The site on this bacterial OmpA-like domain posed a problem of mixed chemistry. It ran along a helical face, bordered by loops and a strand, where small patches of hydrocarbon lay among arginine, lysine and glutamine side chains. A binder had to cover the greasy parts while offering partners to any polar groups it took away from water.

The target sequence was: MIDLPADILFDFDKAILRADAEQSLRKAAELLGSYPTAPVKVNGHTDGKGSDAYNDPLSLRRAQAVATWLKKNSGRGSTVAGLGKRRPVADNANADGSDNPDGRQRNRRVEIVIQPAAPKAATQE

The starting design, a 67-residue minibinder with two helices joined by an acidic loop, was: SKYSDEEAYAKIKSFFTQIAEIIYLLFLVLEDDEEDEEADYINISQLKKQLKNLIKKLVSFLKELAQ

Backbone model:
């Protein structure tokens, strides 16, 4: 599993990759090279701000942008899902109810999931 | 009306911005020469569904403004 912070990939509320996102995406593509035949899924996530009706489509578009980049630049196909705010990895708010910007930043991410399959090395017979 | 001119403009701009993003992403997917047509079909179908839903929401909003 590879987590890419959305803030390095996209401008606020946008789903078109920033020009400087390429370095992070190339590192992700390099890691995928260790699993050349494994199916890949790309999941988009938002923080807890906003409605599901806004966040679900945004997260799907963001996942698609990353998936399209990987296909064009490494030949690796994938499927996409937009999970909106439903799968946080950190608290969006502190226990006292105040905002938690660091948690929200961790939740704003695109997740690249390598499905179960072992890479095959061709070095020994 | 229920919305100020500024609020209505902002919502319309947001709809068109999202529609433009979907059209661009569809262009990139359809331009690509690839072996994995099944994955592309699913991804294109999801983007087309989003586009349809956004257009329906935009039309609904415009009807609301006309009342």
């Amino acid at each position: 599993m590879i987590d890419l912070p959305a803030d390095i990939l996209f401008d606020f509320d946008k789903a078109i990759l920033r020009a400087d996102a390429e370095q992070s995406l190339r590192k992700a593509a390099e890691l995928l090279g260790s699993y050349p035949t494994a199916p890949v899924k790309v999941n988009g996530h938002t923080d807890g701000k906003g409605s599901d009706a806004y966040n679900d489509p945004l997260s799907l578009r963001r996942a698609q942008a990353v998936a399209t980049w990987l296909k064009k630049n490494s030949g690796r196909g994938s499927t996409v899902a937009g999970l909106g705010k439903r799968r946080p990895v950190a608290d969006n708010a502190n226990a006292d109810g105040s905002d938690n910007p660091d948690g929200r930043q961790r939740n704003r991410r695109v997740e690249i999931v390598i499905q179960p399959a072992a890479p095959k090395a061709a070095t020994q017979e | 009306s229920k919305y100020s001119d500024e609020e209505a403009y902002a919502k319309i701009k947001s709809f068109f911005t999202q529609i433009a993003e979907i059209i661009y992403l569809l262009f990139l997917v359809l331009e690509d020469d690839e072996e994995d047509e099944e994955a592309d079909y699913i991804n294109i179908s999801q983007l087309k569904k989003q586009l349809k839903n956004l257009i329906k929401k935009l039309v609904s909003f415009l009807k609301e403004l006309a009342q």

The structures and binding effects described here are plausible, but all were computed and none was measured.

In the starting model, the binder's first helix laid E21, Y24 and L25 against the target's I16, with E21 also forming a salt bridge to the target's R61. From the second helix, N43 hydrogen-bonded to the backbone of the target's S78 and V80, and Q50 to the target's P57 backbone and R61. Each round made substitutions in the binder and compared the result with the template, the best design up to that point.

## Round 1: D32Y and A39M

With D32Y in the loop and A39M in the second helix, the design was predicted to bind more weakly, and the template stayed. D32 had only grazed the target's K71 and K72, and A39 its S78 and T79. The variant could not be placed reliably, so any new contacts were unknown. Losing an acid near the lysines or adding bulk near the strand could each have been responsible.

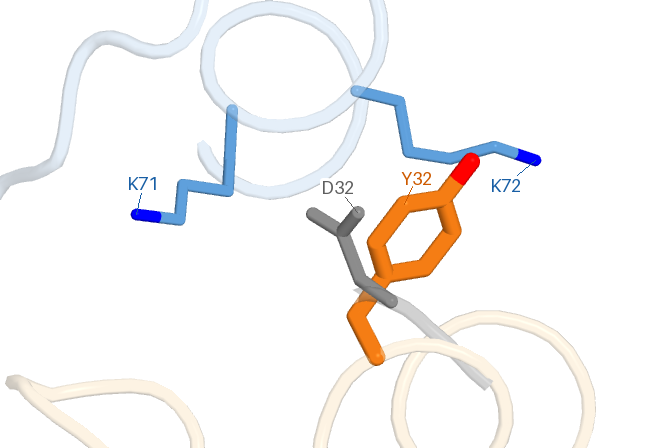
D32Y beside the target's K71 and K72, with the old side chain in gray, the new one in orange and target residues in blue. These views use one predicted model apiece and draw its polar contacts as dashes; some don't hold up in repeat predictions, and the text doesn't count them.

## Round 2: I22T and L28A

Predicted binding became far tighter with I22T and L28A, and both first-helix substitutions entered the template. I22 had rested on the target's R61 and L28 on its T68, whereas the smaller replacements hardly reached them. Elsewhere, the binder's Q18 gained the target's Y54, V29 gained Q64, and N43 traded its packing on Q64 for T79. Trimming the helix may have let the whole binder seat better, although neither substitution could be credited alone.

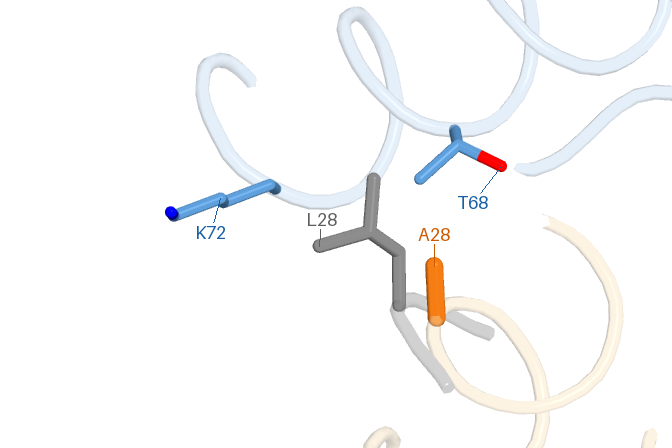
L28A with the target's T68 and K72.

## Round 3: L47V

L47V, in the second helix, was predicted to bind far more weakly and was dropped. The leucine had packed against the target's Q64, and the valine variant had no dependable placement. Valine is shorter and less at home in a helix, so lost reach or a less stable helix could explain the result.

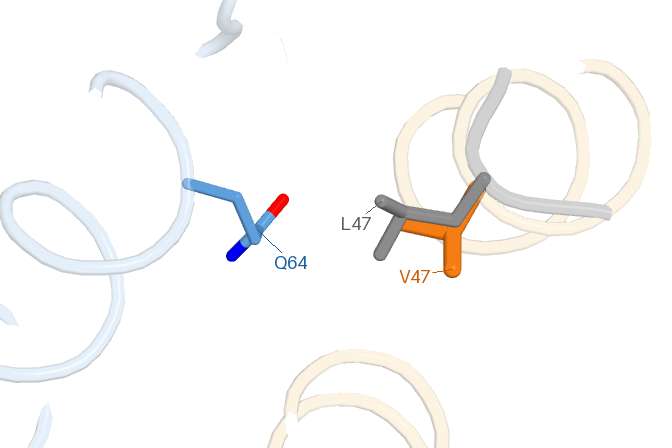
L47V near the target's Q64, with the variant overlaid on the template's pose.

## Round 4: A39P and Q50M

Pairing A39P with Q50M gave far weaker predicted binding, leaving the template as it was. A39 had lain against the target's S78, while Q50 both packed on and hydrogen-bonded to the target's P57 and R61. No trustworthy model of the new complex emerged. Methionine cannot reproduce an amide's hydrogen bonds, and proline constrains the backbone, so both were suspects.

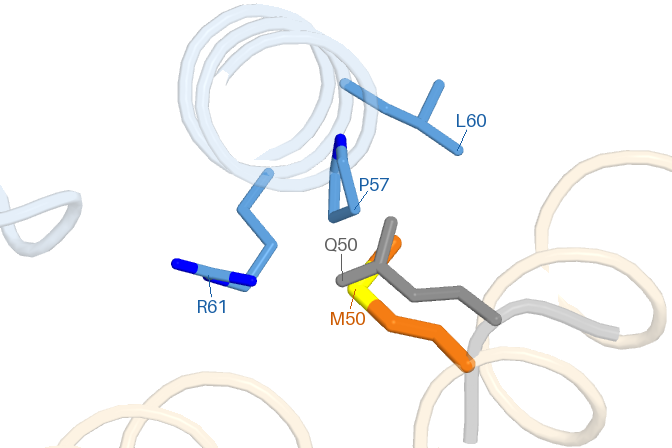
Q50M with the target's P57, L60 and R61.

## Round 5: L25I

The first-helix substitution L25I was predicted to bind more weakly and was set aside. Leucine had spanned the target's R61, Q64 and A65. Isoleucine kept R61 and Q64 but lost A65, and a gained contact between the binder's E21 and the target's K14 did not compensate. Since these side chains are isomers, shape was the likely issue, with leucine branching farther from the backbone.

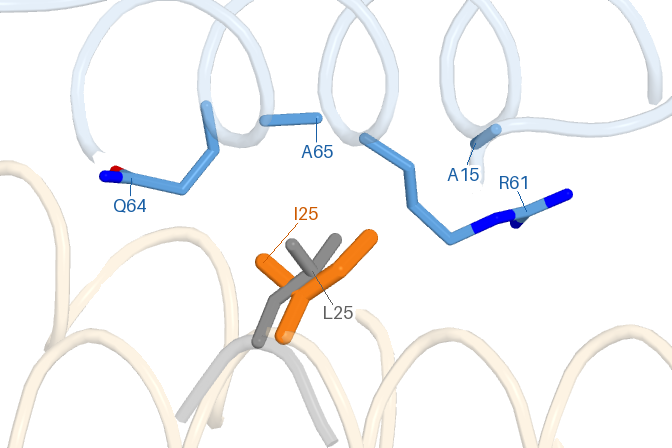
L25I among the target's A15, R61, Q64 and A65.

## Round 6: A39L

A39L alone weakened predicted binding, and alanine was retained. Leucine extended the contact from the target's S78 to G77 and T79, and the binder's E21 picked up the target's K14. However, the binder's N43 lost its packing on T79. The larger residue may have crowded its neighbor at the strand, an idea consistent with the earlier variants carrying methionine or proline here.

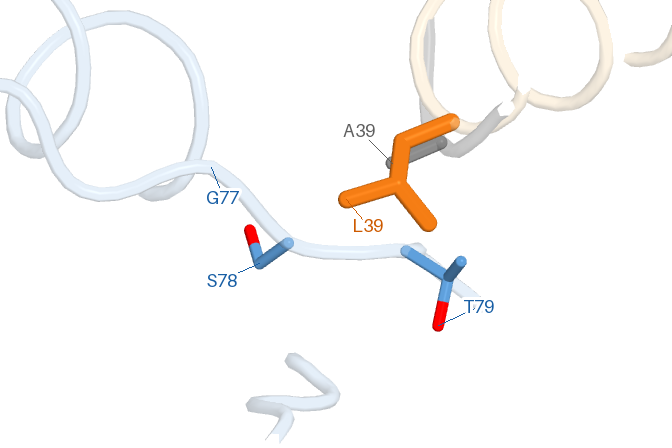
L39, from A39L, beside the target's G77, S78 and T79.

## Round 7: D32W

The design carrying D32W was predicted to bind more weakly than the template, which was kept. By this stage the loop's D32 packed on the target's K71 and formed a salt bridge with it. Tryptophan gave that up and leaned on the target's K72 instead. An aromatic ring against a lysine was apparently a poor exchange for a matched pair of charges.

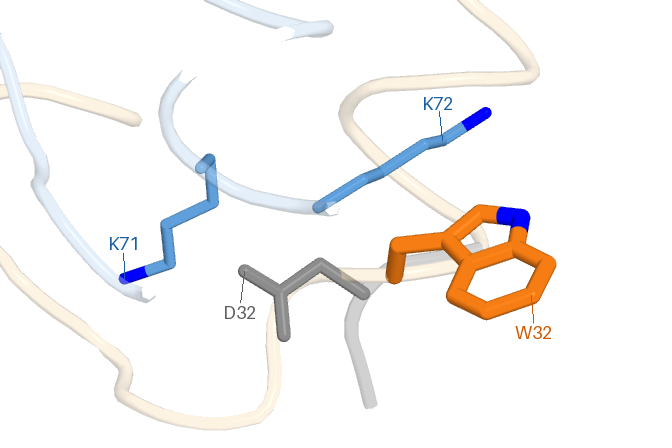
D32W next to the target's K71 and K72.

## Round 8: S14A and Q50R

S14A and Q50R together were predicted to bind far more weakly, and neither was carried forward. S14, in the first helix, had only brushed the target's Y54, whereas Q50 had been closely engaged with the target's P57 and R61. The variant's position was uncertain. Arginine would have brought a positive charge up to R61, making it the likelier culprit, though it was not tested alone.

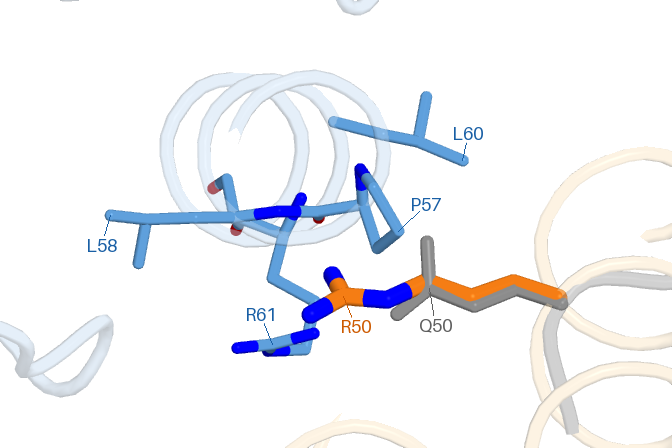
Q50R with the target's P57, L58, L60 and R61, the variant superposed on the template's pose.

## Round 9: D32A and E37L

The loop substitutions D32A and E37L led to far weaker predicted binding and were discarded. Both acids had formed salt bridges with the target's K71, and neither replacement could do so. No reliable arrangement was found for the variant, but the result agreed with round 7 in suggesting that this lysine needed a negative partner.

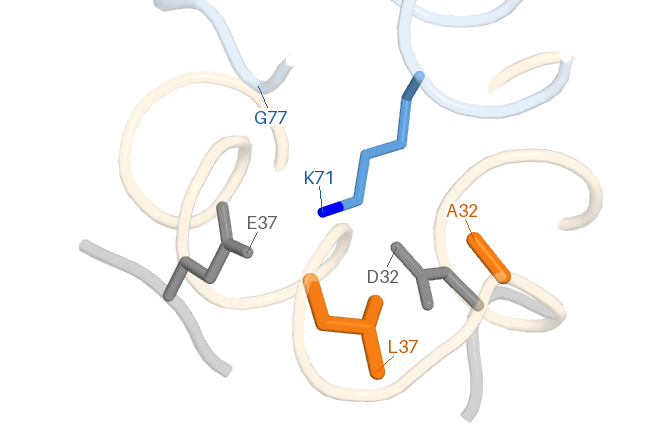
D32A and E37L near the target's K71 and G77, with the variant laid over the template's pose.

## Round 10: V29L and Q50L

With V29L and Q50L, binding was predicted to weaken, so the template stood. V29, in the first helix, had packed on the target's Q64, while leucine only skimmed Q64 and T68. L50 covered the target's P57, L60 and R61 but lacked glutamine's hydrogen bonds. The binder's Q18 took up a hydrogen bond to R61 and left the target's Y54, and N43 shifted its packing from the target's T79 to Q64. Greasy contact at position 50 seemed not to replace polar pairing, though V29L confounded the comparison.

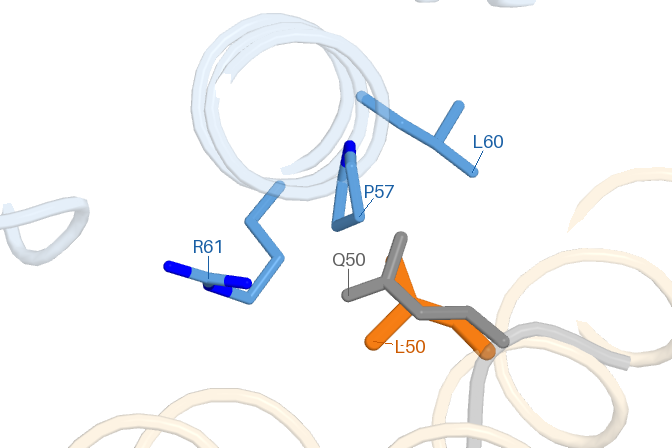
Q50L against the target's P57, L60 and R61.

## Round 11: T17V and N43W

Far weaker binding was predicted for T17V with N43W, and both were rejected. T17, in the first helix, had scarcely met the target's K14. N43 had hydrogen-bonded to the backbone of the target's S78 and V80 and packed on T79 and V80. The variant had no convincing placement. Replacing a small, well-paired amide with a bulky ring was the more probable cause, although the substitutions were not separated.

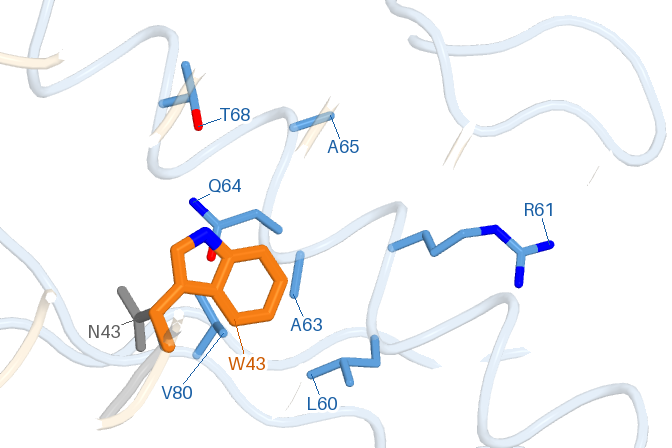
N43W with the target's L60, R61, A63, Q64, A65, T68 and V80, the variant overlaid on the template's pose.

## Round 12: V29L and E35S

Combining V29L with the loop substitution E35S gave a design predicted to bind more tightly, which became the template. L29 packed on the target's Q64 as valine had. E35 had made no lasting contact, and serine just reached the target's K71, while the binder's L47 gained the target's L60. These modest changes did not show which substitution helped. They did show that leucine was tolerable at position 29, putting more suspicion on Q50L in round 10.

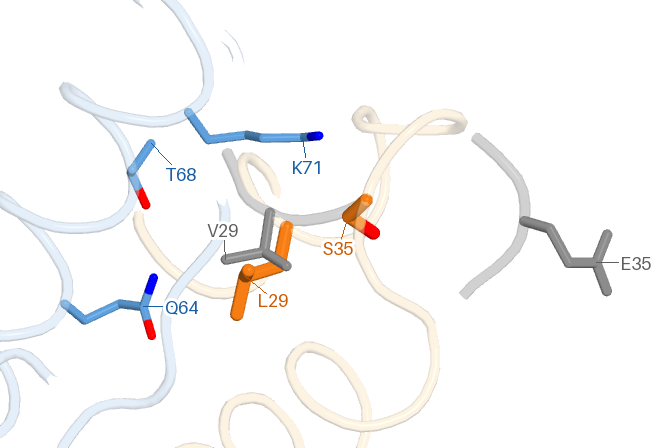
V29L and E35S with the target's Q64, T68 and K71.

## Round 13: K57R

K57R, in the second helix, was predicted to bind more tightly and was carried forward. Lysine had made only glancing contact with the target's A53. Arginine packed against that residue and hydrogen-bonded to its backbone. The charge was unchanged, so the gain probably came from the reach and broad donor group of arginine, which suit an exposed backbone carbonyl.

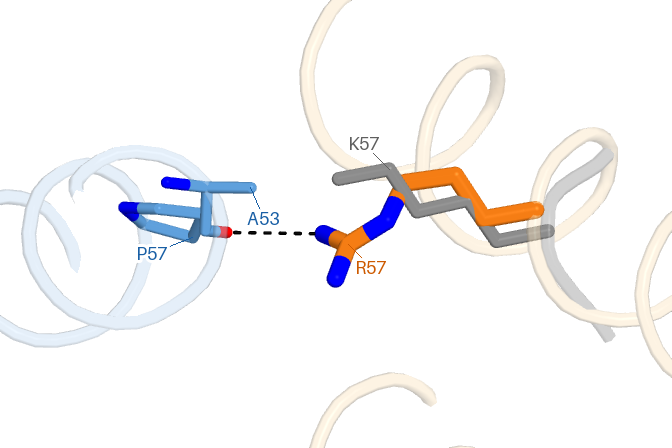
The binder's K57R beside the target's A53 and P57.

## Round 14: Q46M and Q50D

The second-helix pair Q46M and Q50D was predicted to bind more weakly and was not kept. Q46 had packed on the target's L60 and hydrogen-bonded to its V80 backbone, whereas methionine only packed on them. D50 still touched the target's P57 but lost glutamine's hydrogen bonds and its contact with R61, perhaps being too short to exploit the opposite charge. The binder's N43 gained a hydrogen bond to the target's Q64, but R57 lost its packing on the target's A53.

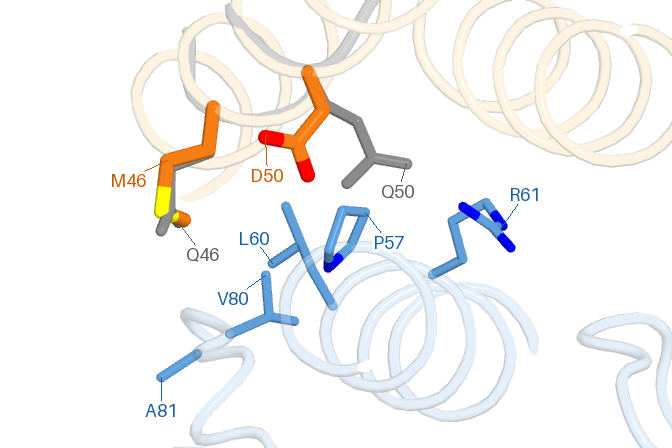
Q46M and Q50D with the target's P57, L60, R61, V80 and A81.

## Round 15: L54M

Predicted binding weakened with L54M in the second helix, and leucine stayed. It had been at the fringe of the target's R61, while methionine packed on the target's P57. The contacts did not explain the loss, though leucine may have been useful in supporting the binder's own fold.

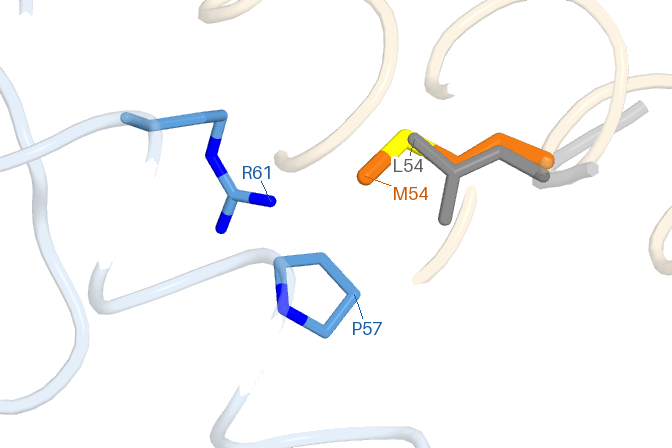
L54M near the target's P57 and R61.

## Round 16: L54F

L54F was predicted to bind more weakly, leaving the template unchanged. The ring replaced leucine's faint contact with the target's R61 by packing on P57, and the binder's R57 lost both its hydrogen bond and its packing with the target's A53. That may have added to the cost, but methionine had fared poorly without this disruption, so it was unlikely to be the whole explanation.

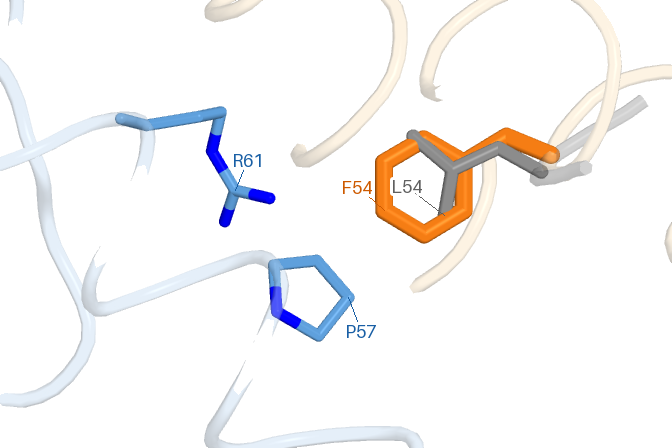
L54F alongside the target's P57 and R61.

## Round 17: D36L

The loop substitution D36L was predicted to bind more tightly, and it joined the template. Neither aspartate nor leucine made a persistent contact with the target. Around them, however, the binder's E31 formed a salt bridge with the target's K72, and K71 gained a salt bridge from D40 and a hydrogen bond from the S35 backbone. The effect was presumably indirect: removing a charge from a crowded run of acids may have let the loop settle against the lysines.

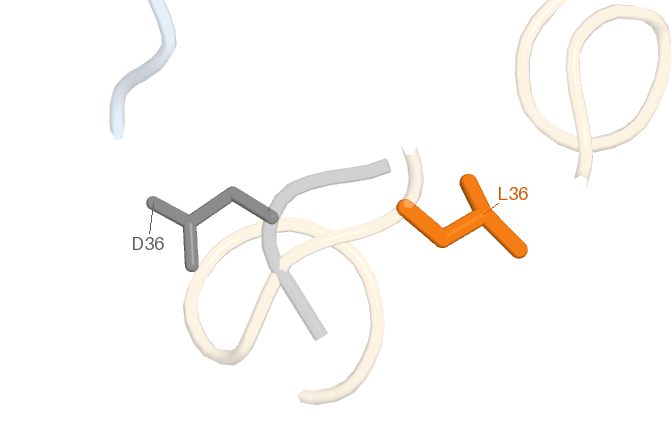
D36L, with no target residue near enough to be drawn.

## Round 18: L29N and Q50E

A design with L29N and Q50E was predicted to bind more weakly and was passed over. L29 by now only grazed the target's Q64, and asparagine similarly grazed Q64 and T68. E50 lost glutamine's contacts with the target's P57 and R61 and packed on L60, forming no salt bridge. Glutamate has glutamine's length but cannot donate a hydrogen bond to a backbone carbonyl, which may have mattered, although L29N could have contributed.

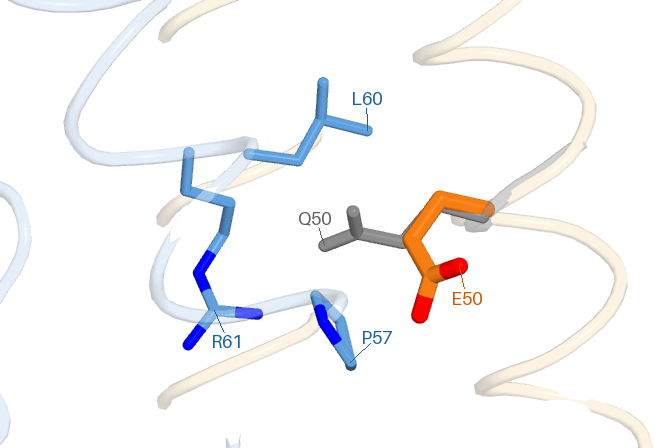
Q50E with the target's P57, L60 and R61.

## Round 19: S35Q and L54W

S35Q with L54W gave weaker predicted binding, and the template was retained. Q35 kept serine's hydrogen bond to the target's K71, which came from the binder's backbone. W54 packed on the target's P57 where leucine had just touched R61, and the binder's Q18 exchanged packing on the target's Y54 for a hydrogen bond to R61. The earlier results at position 54 pointed toward tryptophan as the cause, without clearing S35Q.

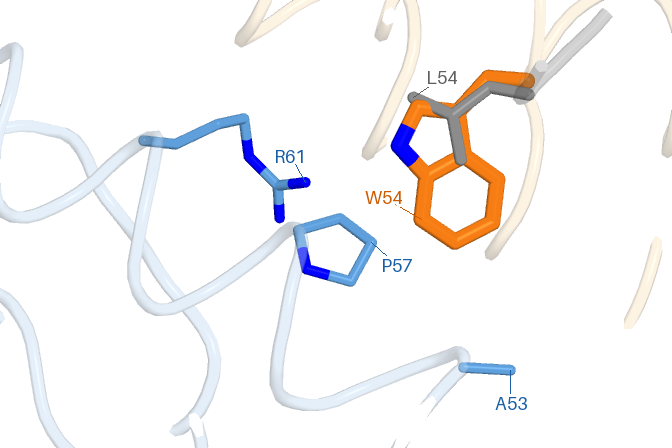
L54W with the target's A53, P57 and R61.

## The final design and the site

The best design was the template from round 17, carrying I22T, L28A, V29L, E35S, D36L and K57R. It was predicted to bind far more tightly than the start, with a confidently modelled interface.

Its sequence was: SKYSDEEAYAKIKSFFTQIAETIYLLFALLEDDESLEEADYINISQLKKQLKNLIKRLVSFLKELAQ

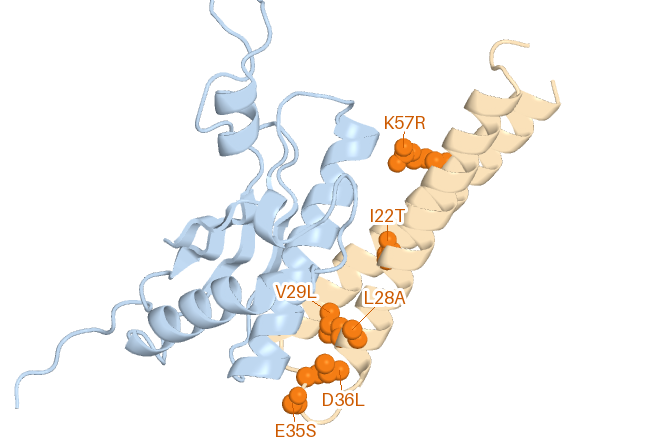
The final complex, with the target in pale blue, the binder in pale orange and the side chains that differ from the start as orange spheres.

At the center of the site, the predictions favored closely fitted leucines, with L25 across the target's R61, Q64 and A65, and L47 on its Q64. Neither tolerated the β-branched replacement tried. Smaller residues at binder positions 22 and 28 were favored as a pair. The binder's E21 and Y24 covered the target's I16, with E21 also pairing with R61, and Q18 lay on the target's Y54 and R61, though these three binder positions were never varied.

Along the second helix, the predictions favored side chains able to hydrogen-bond to exposed target backbone: N43 and Q46 at the target's V80, Q50 at its P57 and R57 at its A53. Every variant lacking Q50 was predicted to bind more weakly, although each carried another substitution, as did those at 43 and 46. Around the loop, the target's K71 and K72 called for well-placed acids, finally D40 and E31, while the acid at position 36 was better replaced by leucine.

The predictions argued against exchanging these polar partners for hydrophobic bulk, stripping the acids that met K71, or enlarging A39 or L54. At those last two positions, added contact with the target repeatedly came with weaker predicted binding.